# Nanobody replacements against an archaeal IF5A domain protein

Target sequence: MASASDLKKGSYFIHNNEPVRVIRKEVVVYGTHSHSKLKLFIQGLTEKGERNINLHHTDKVDIVEIIRKVGQVISKNDKVQIMDNVSYETLDANAPEEILNELNEGDLVTFVDFNGNVQIIDKRES

Starting nanobody sequence: QVQLQESGGGSVQAGGSLRLSCVASGSIISNYDVDWYRQAPGKQRELVAGIDFLWLKNYGDFVKGRFTISRDNAKNTVYLQMDSLKPEDTAVYYCAALDVTDPSDDEDYWGHGTQVTVSS

Structure prediction before any mutation:
Amino acid sequence: MASASDLKKGSYFIHNNEPVRVIRKEVVVYGTHSHSKLKLFIQGLTEKGERNINLHHTDKVDIVEIIRKVGQVISKNDKVQIMDNVSYETLDANAPEEILNELNEGDLVTFVDFNGNVQIIDKRES
Amino acid sequence: QVQLQESGGGSVQAGGSLRLSCVASGSIISNYDVDWYRQAPGKQRELVAGIDFLWLKNYGDFVKGRFTISRDNAKNTVYLQMDSLKPEDTAVYYCAALDVTDPSDDEDYWGHGTQVTVSS
Repeated sequence: MASASDLKKGSYFIHNNEPVRVIRKEVVVYGTHSHSKLKLFIQGLTEKGERNINLHHTDKVDIVEIIRKVGQVISKNDKVQIMDNVSYETLDANAPEEILNELNEGDLVTFVDFNGNVQIIDKRES
Repeated sequence: QVQLQESGGGSVQAGGSLRLSCVASGSIISNYDVDWYRQAPGKQRELVAGIDFLWLKNYGDFVKGRFTISRDNAKNTVYLQMDSLKPEDTAVYYCAALDVTDPSDDEDYWGHGTQVTVSS
């Protein structure tokens, strides 16, 4: 498990049981110059804006590993269904509106899996 | 290495609109988190808007709903639509990209900037 000092812009970590993205990190000095904390500007995956939190440099954090996978669109009903091209598992996936309107059955997609939350992030060219 | 080129800047009257483009070459923009920054003379560079590889969007507090960031991965381009422009929006606007496929790479790649001038 990493420490908060390992976080940087673009890191993803678990905060209060949800994945959040680090927008930026600032060192904040309190009292005398010998004491400081980290002010992190973060955004959760469902949040519209950023918020900030303070952490100690040594606080333990659970950095999320982002693994890109390839899948194929099976159907578009209430949810987009894809098949993972490695595991052949069928998954219900979310897609940004910008991609969703362009997806058709048989299309290849890149997706990530955040503990069962499957997100399509790009349409691939065949 | 990704290379970024901004365009779409120019002069406009207050209340007008501009659309900035950030076109990537040498790499696929979908592998990057992309931000728009601005810097006015004598001021520090400040975040205007960002769009990550998951399409999660964020905006600086001063934007107040006036700007919209978007990405078109097929055109290898990220856009910043700027509406209801004010003279205080006058600045050089830069796009910056962070490669998300390499977690050890913490360096942003920057475009050369495009000037936006808003007259009253």

The target was an archaeal protein containing a translation elongation factor IF5A C-terminal domain. Numbering is sequential along each chain, not an antibody scheme. All structures and changes in binding were computed, and none was checked by experiment.

The site mixed charged and nonpolar side chains. Initially, binder D33 and D52 formed salt bridges with target R21, and binder D35 and D108 with target K9. Binder F53 to L56, in CDR2, lay across a surface including target Y12, L45, I66, I99, F114 and I121.

Each step was compared with the parent sequence, meaning the best design up to that point.

## Step 1: D52->N/N58->Q

This CDR2 pair was predicted to be harmless. Binder D52 had salt-bridged target R21 and hydrogen-bonded to target Y12, whereas neutral asparagine only grazed Y12. Position 58 stayed peripheral. New packing by binder N31 and L56 may have offset the loss. The parent sequence was kept.

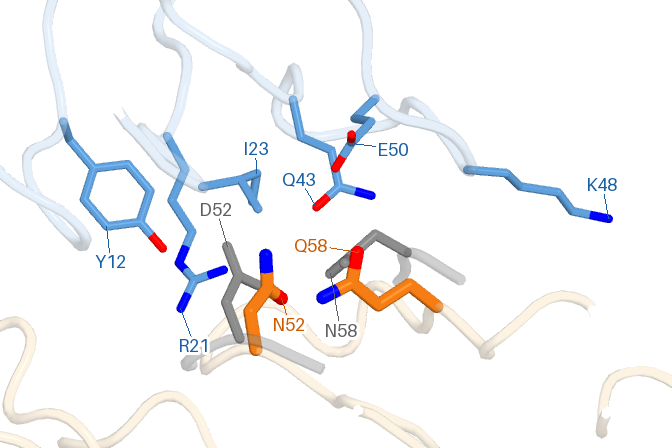
D52->N/N58->Q near target Y12, R21 and Q43, with old side chains gray, new ones orange and target residues blue. In every panel, a dashed line is a polar contact in that particular model; the text goes by what most predictions agree on, which may be fewer bonds.

## Step 2: D35->Q/W55->V

The prediction was that these replacements were very harmful, and they were dropped. Binder D35 had paired with target K9, while binder W55 had covered target P96, E98 and I99 and hydrogen-bonded to the I121 backbone. No reliable complex emerged. Losing either the charge or the broad indole ring could have been responsible.

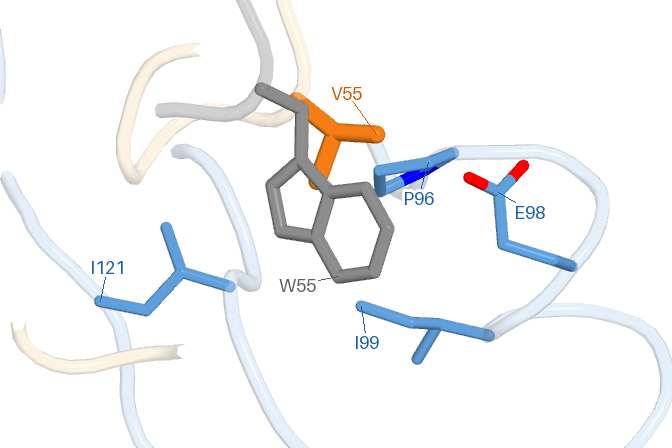
W55->V beside target P96, E98, I99 and I121.

## Step 3: F53->L/S104->Y

Both replacements together were predicted to be harmless, leaving the parent sequence in place. Binder F53 had packed against target Y12, I66, R68 and I121; leucine retained only Y12. The CDR3 tyrosine brushed target K8. The ring at 53 therefore seemed less important than its contacts suggested.

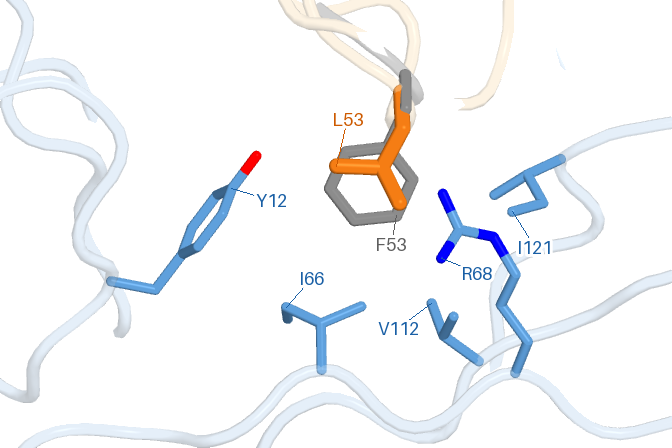
F53->L among target Y12, I66, R68 and I121.

## Step 4: D52->W/L56->Y

Two aromatic replacements in CDR2 were predicted to be strongly harmful and were discarded. Binder D52 had engaged target Y12 and R21, and binder L56 had rested on target Q43 and L45. The variant could not be placed confidently. Since position 52 had tolerated losing its charge, added bulk was a plausible cause.

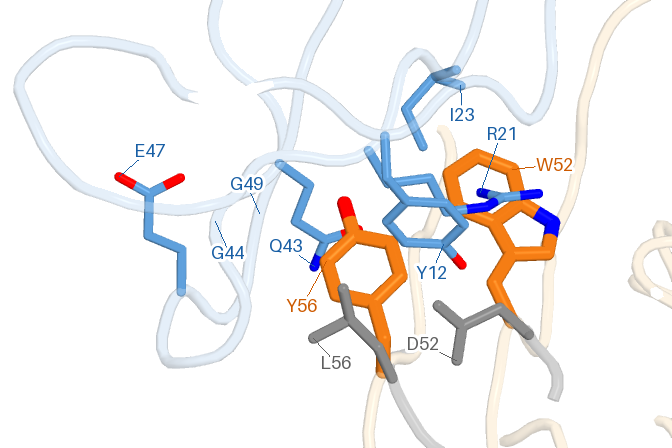
D52->W/L56->Y laid onto the parent's pose, near target Y12, R21 and Q43.

## Step 5: L56->I/K57->W

This pair, predicted to be very harmful, was not retained. Isoleucine changed the branching of the side chain on target Q43 and L45. Tryptophan removed the charge through which binder K57 had paired with target E98. With no dependable pose, the contacts could not separate the two effects.

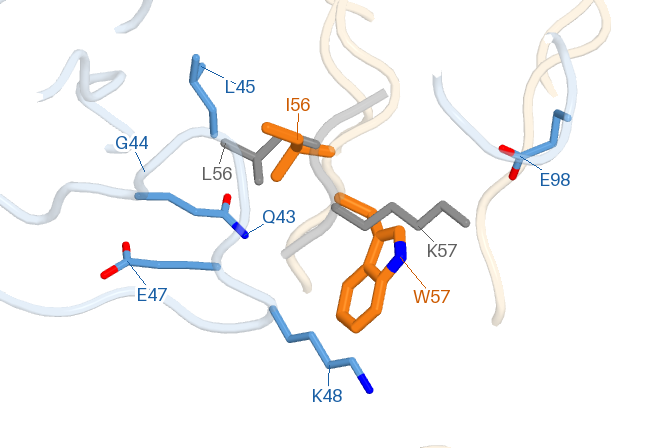
L56->I/K57->W near target Q43, L45 and E98.

## Step 6: F53->Y/L56->S

The computed effect was severely harmful, so the parent sequence stayed. Tyrosine added a hydroxyl to a ring that had lain against target I66 and I121, and serine removed nonpolar bulk beside target L45. Either might have suited its surroundings poorly, but no trustworthy pose was available to tell.

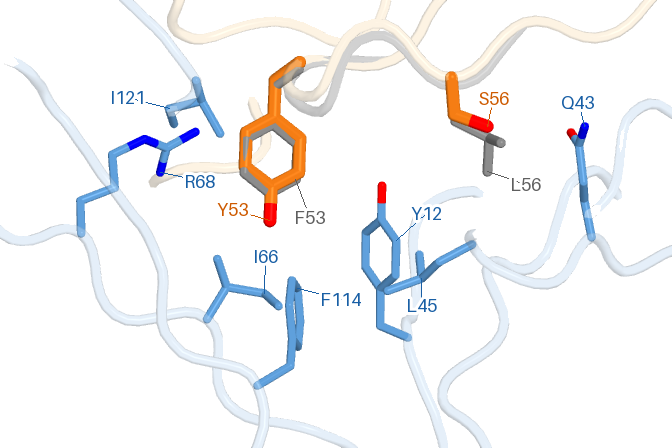
F53->Y/L56->S laid onto the parent's pose, near target Y12, L45, I66 and I121.

## Step 7: D33->E/L56->N

These replacements were predicted to be harmless but were not adopted. The longer acid in CDR1 preserved the salt bridge to target R21. Binder N56 traded leucine's packing for a hydrogen bond to the target L45 backbone, suggesting that this position could accept a polar group given a partner.

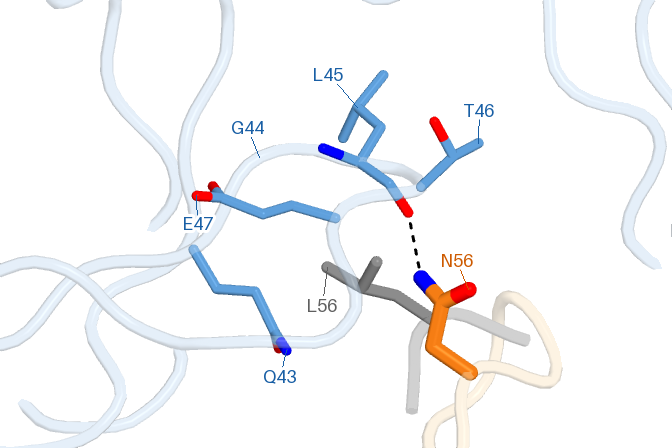
L56->N beside target Q43, G44 and L45.

## Step 8: L56->I/D108->S

Harmless was the prediction here, and the parent sequence was unchanged. Binder I56 still packed on target L45, though no longer on Q43. Serine in CDR3 gave up the salt bridge to target K9 without evident cost. Tolerance of I56 made K57->W the likelier problem in step 5.

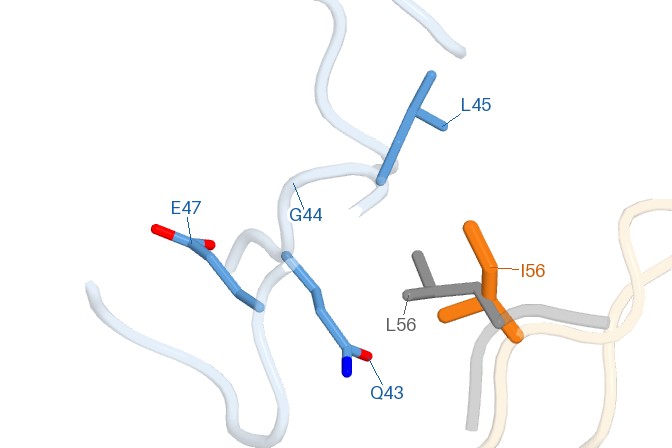
L56->I beside target Q43 and L45.

## Step 9: W55->L/D108->W

This variant was rejected, its replacements predicted to be highly harmful. Leucine could not reproduce the indole's reach over target P96, E98 and I99, and tryptophan replaced an acid facing target K9. No credible pose resulted. As in step 2, suspicion fell on losing binder W55, although it was never replaced alone.

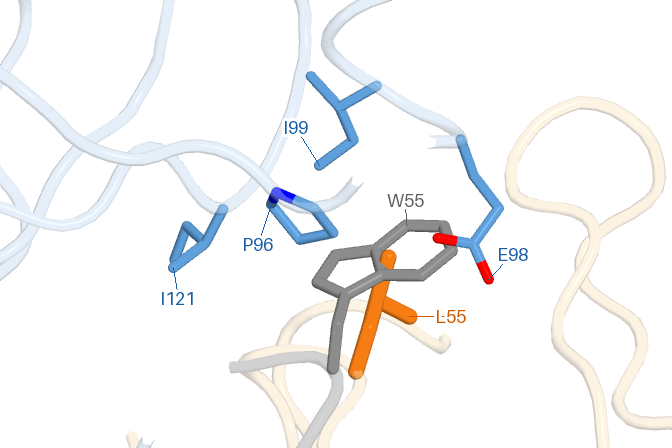
W55->L near target P96, E98, I99 and I121.

## Step 10: D33->N/N58->T

The pair was predicted to be helpful and was carried forward. Binder position 33 exchanged its salt bridge to target R21 for a hydrogen bond to target Y12. Binder T58 touched target R21, I23, Q43 and E50 only lightly, while binder L56 gained packing on R21. Perhaps binder D52 was acid enough for that arginine, but neither replacement could be credited alone.

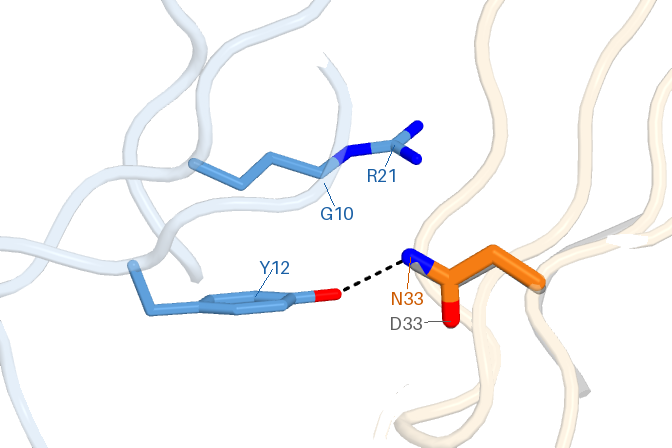
D33->N near target G10, Y12 and R21.

## Step 11: G50->K/D106->L

Predicted to be very harmful, these replacements were set aside. Binder G50 had sat close to target R21, so lysine may have brought crowding and like-charge repulsion. Leucine removed a CDR3 acid that had lain against target K8. The model gave no convincing complex in which to test either explanation.

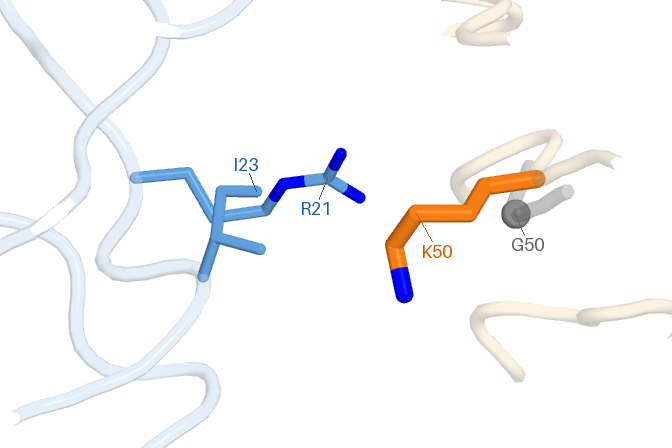
G50->K near target R21 and I23.

## Step 12: L54->F/P103->E

The prediction for this pair was harmful, and it was not kept. Binder F54 retained leucine's packing on target L45 and F114 and added V112 and Q119. Position 103 kept its backbone hydrogen bond to target K8. Binder N31 lost a hydrogen bond to target R68, but overall the contacts did not explain the decline.

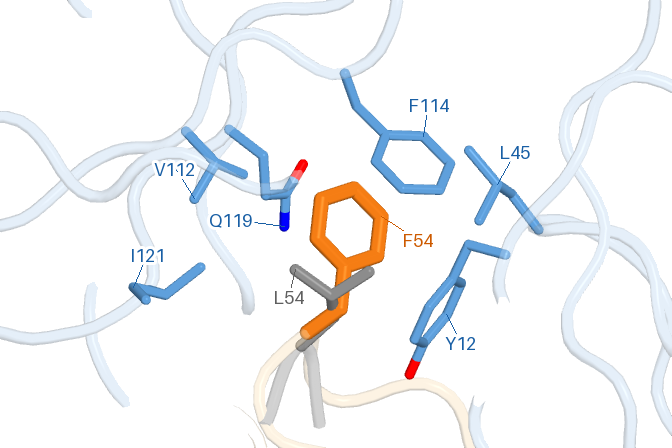
L54->F among target L45, V112, F114 and Q119.

## Step 13: F53->A/T58->L

Together these were predicted to be harmless, and the parent sequence stood. Alanine gave up the ring's packing on target Y12, I66 and I121. Binder L58 turned glancing contacts into packing on target I23, Q43 and G49, possibly compensating. Again the binder seemed able to do without F53.

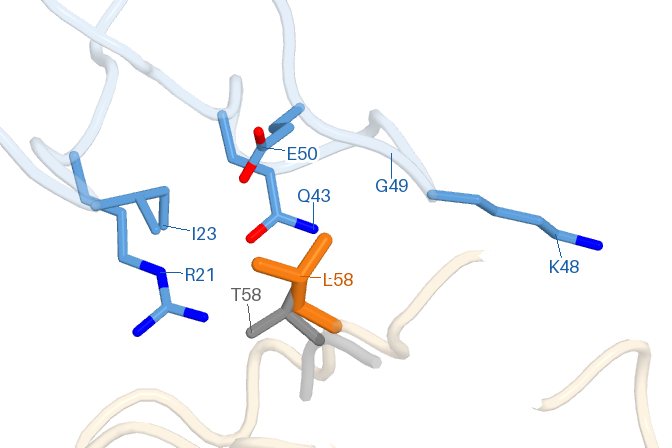
T58->L near target I23, Q43 and G49.

## Step 14: I29->N/D108->E

This combination was predicted to be very helpful and became the parent sequence. Binder E108, one methylene longer than aspartate, kept the salt bridge to target K9 and also packed against it. Binder N29 only skimmed target D122, but neighbouring S30 gained packing on target I121 and D122 and a backbone hydrogen bond to D122. Better seating of CDR1, the closer lysine contact, or both may have contributed.

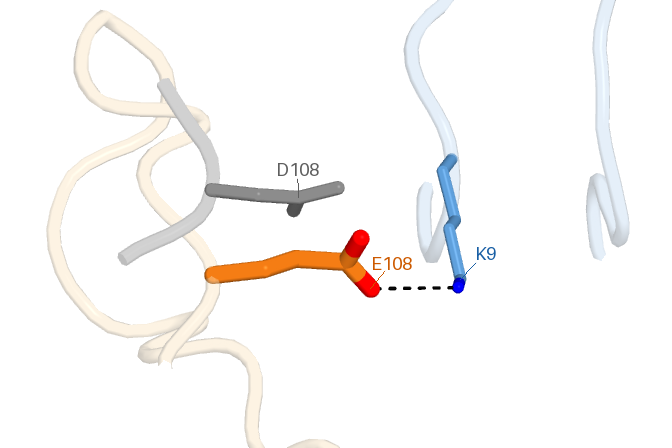
D108->E beside target K9.

## Step 15: L54->V/K57->R

These conservative replacements were predicted to be harmful and were dropped. Binder V54 kept target F114 but exchanged Y12 for I121. Binder R57 retained the backbone hydrogen bond to target Q43 and made a salt bridge to E98 that this parent lacked. Lost contacts at binder S30, F53 and L56 may have outweighed it.

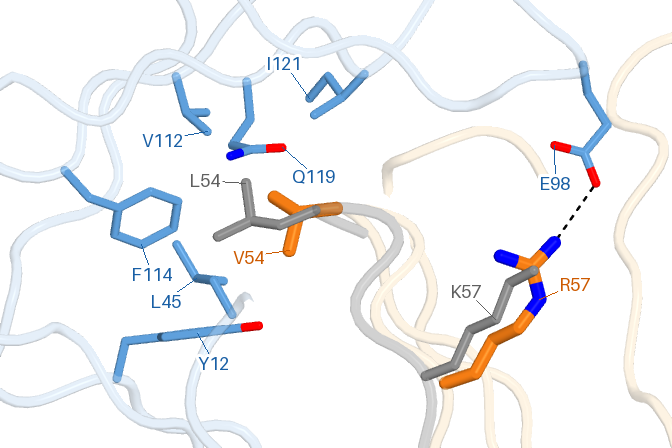
L54->V/K57->R near target Y12, E98, F114 and I121.

## Step 16: N31->D/T101->S

A helpful effect was predicted, and both replacements were carried forward. Binder N31 had scarcely reached target R68, whereas aspartate formed a salt bridge with it. The smaller serine in CDR3 eased off the same arginine, perhaps making room. Binder S30 also gained a hydrogen bond to the target I121 backbone.

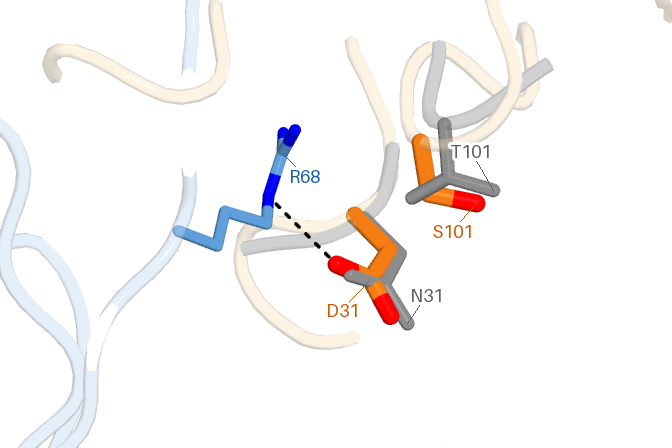
N31->D/T101->S beside target R68.

## Step 17: N33->D/T58->N

Restoring these two starting residues was predicted to be strongly harmful, so the parent sequence was kept. Binder D33 regained its salt bridge to target R21. However, binder T58 had by now been hydrogen-bonding to target R21 and Q43, and asparagine kept only packing on I23. Binder F53 and L56 also left target Y12. The salt bridge apparently could not repay these losses.

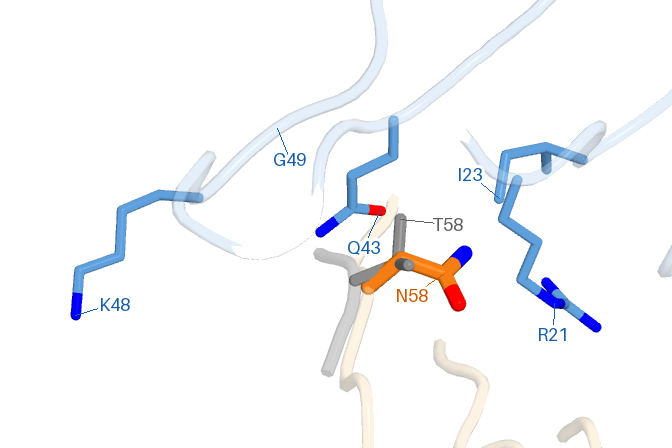
T58->N near target R21, I23 and Q43.

## Step 18: S30->F/D52->N

The pair was predicted to be very harmful and was discarded. Binder S30 had hydrogen-bonded to target R68, I121 and D122; phenylalanine only packed on D122. Binder N52 lost the salt bridge to target R21 and the hydrogen bond to Y12, and the pose shifted. Step 1 had tolerated N52, which pointed toward F30, though in a different background.

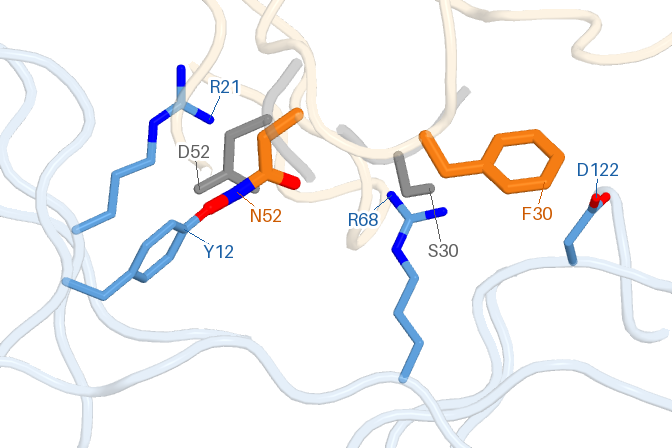
S30->F/D52->N near target Y12, R21, R68 and D122, with the old binder laid onto the new pose.

## The resulting design

The best design came from step 16 and carried I29->N/N31->D/D33->N/N58->T/T101->S/D108->E. Its modelled interface was confident, and it was predicted to be a large improvement on the start.

Final nanobody sequence: QVQLQESGGGSVQAGGSLRLSCVASGSINSDYNVDWYRQAPGKQRELVAGIDFLWLKTYGDFVKGRFTISRDNAKNTVYLQMDSLKPEDTAVYYCAALDVSDPSDDEEYWGHGTQVTVSS

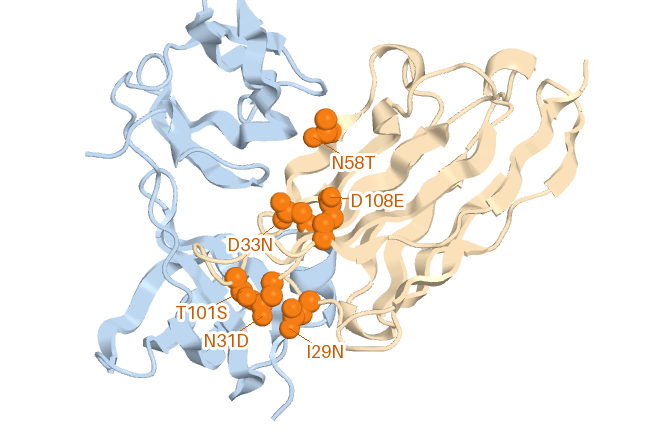
The whole final complex, with the target pale blue, the binder pale orange and side chains differing from the start as orange spheres.

## What the predictions favored

The favored binder met the target's basic residues with acids: binder D31 at target R68, D52 at R21, and D35 and E108 at K9. More charge was not always better, since neutral N33 with T58 was preferred to the starting pair. Small hydroxyl side chains suited binder positions 30 and 58, fitting against target I121 and D122, and R21 and Q43, respectively.

In CDR2, the predictions favored keeping binder W55 over target P96 and I99, L54 against target Y12 and F114, and K57 near target E98. Binder positions 53 and 56 were more permissive, although the Y53/S56 combination fared badly.

The things to avoid were shrinking binder W55, placing lysine at position 50 beside target R21, and introducing large aromatics at 30, 52, 56, 57 or 108. Every replacement was tested in a pair, so these preferences for individual positions remained inferences.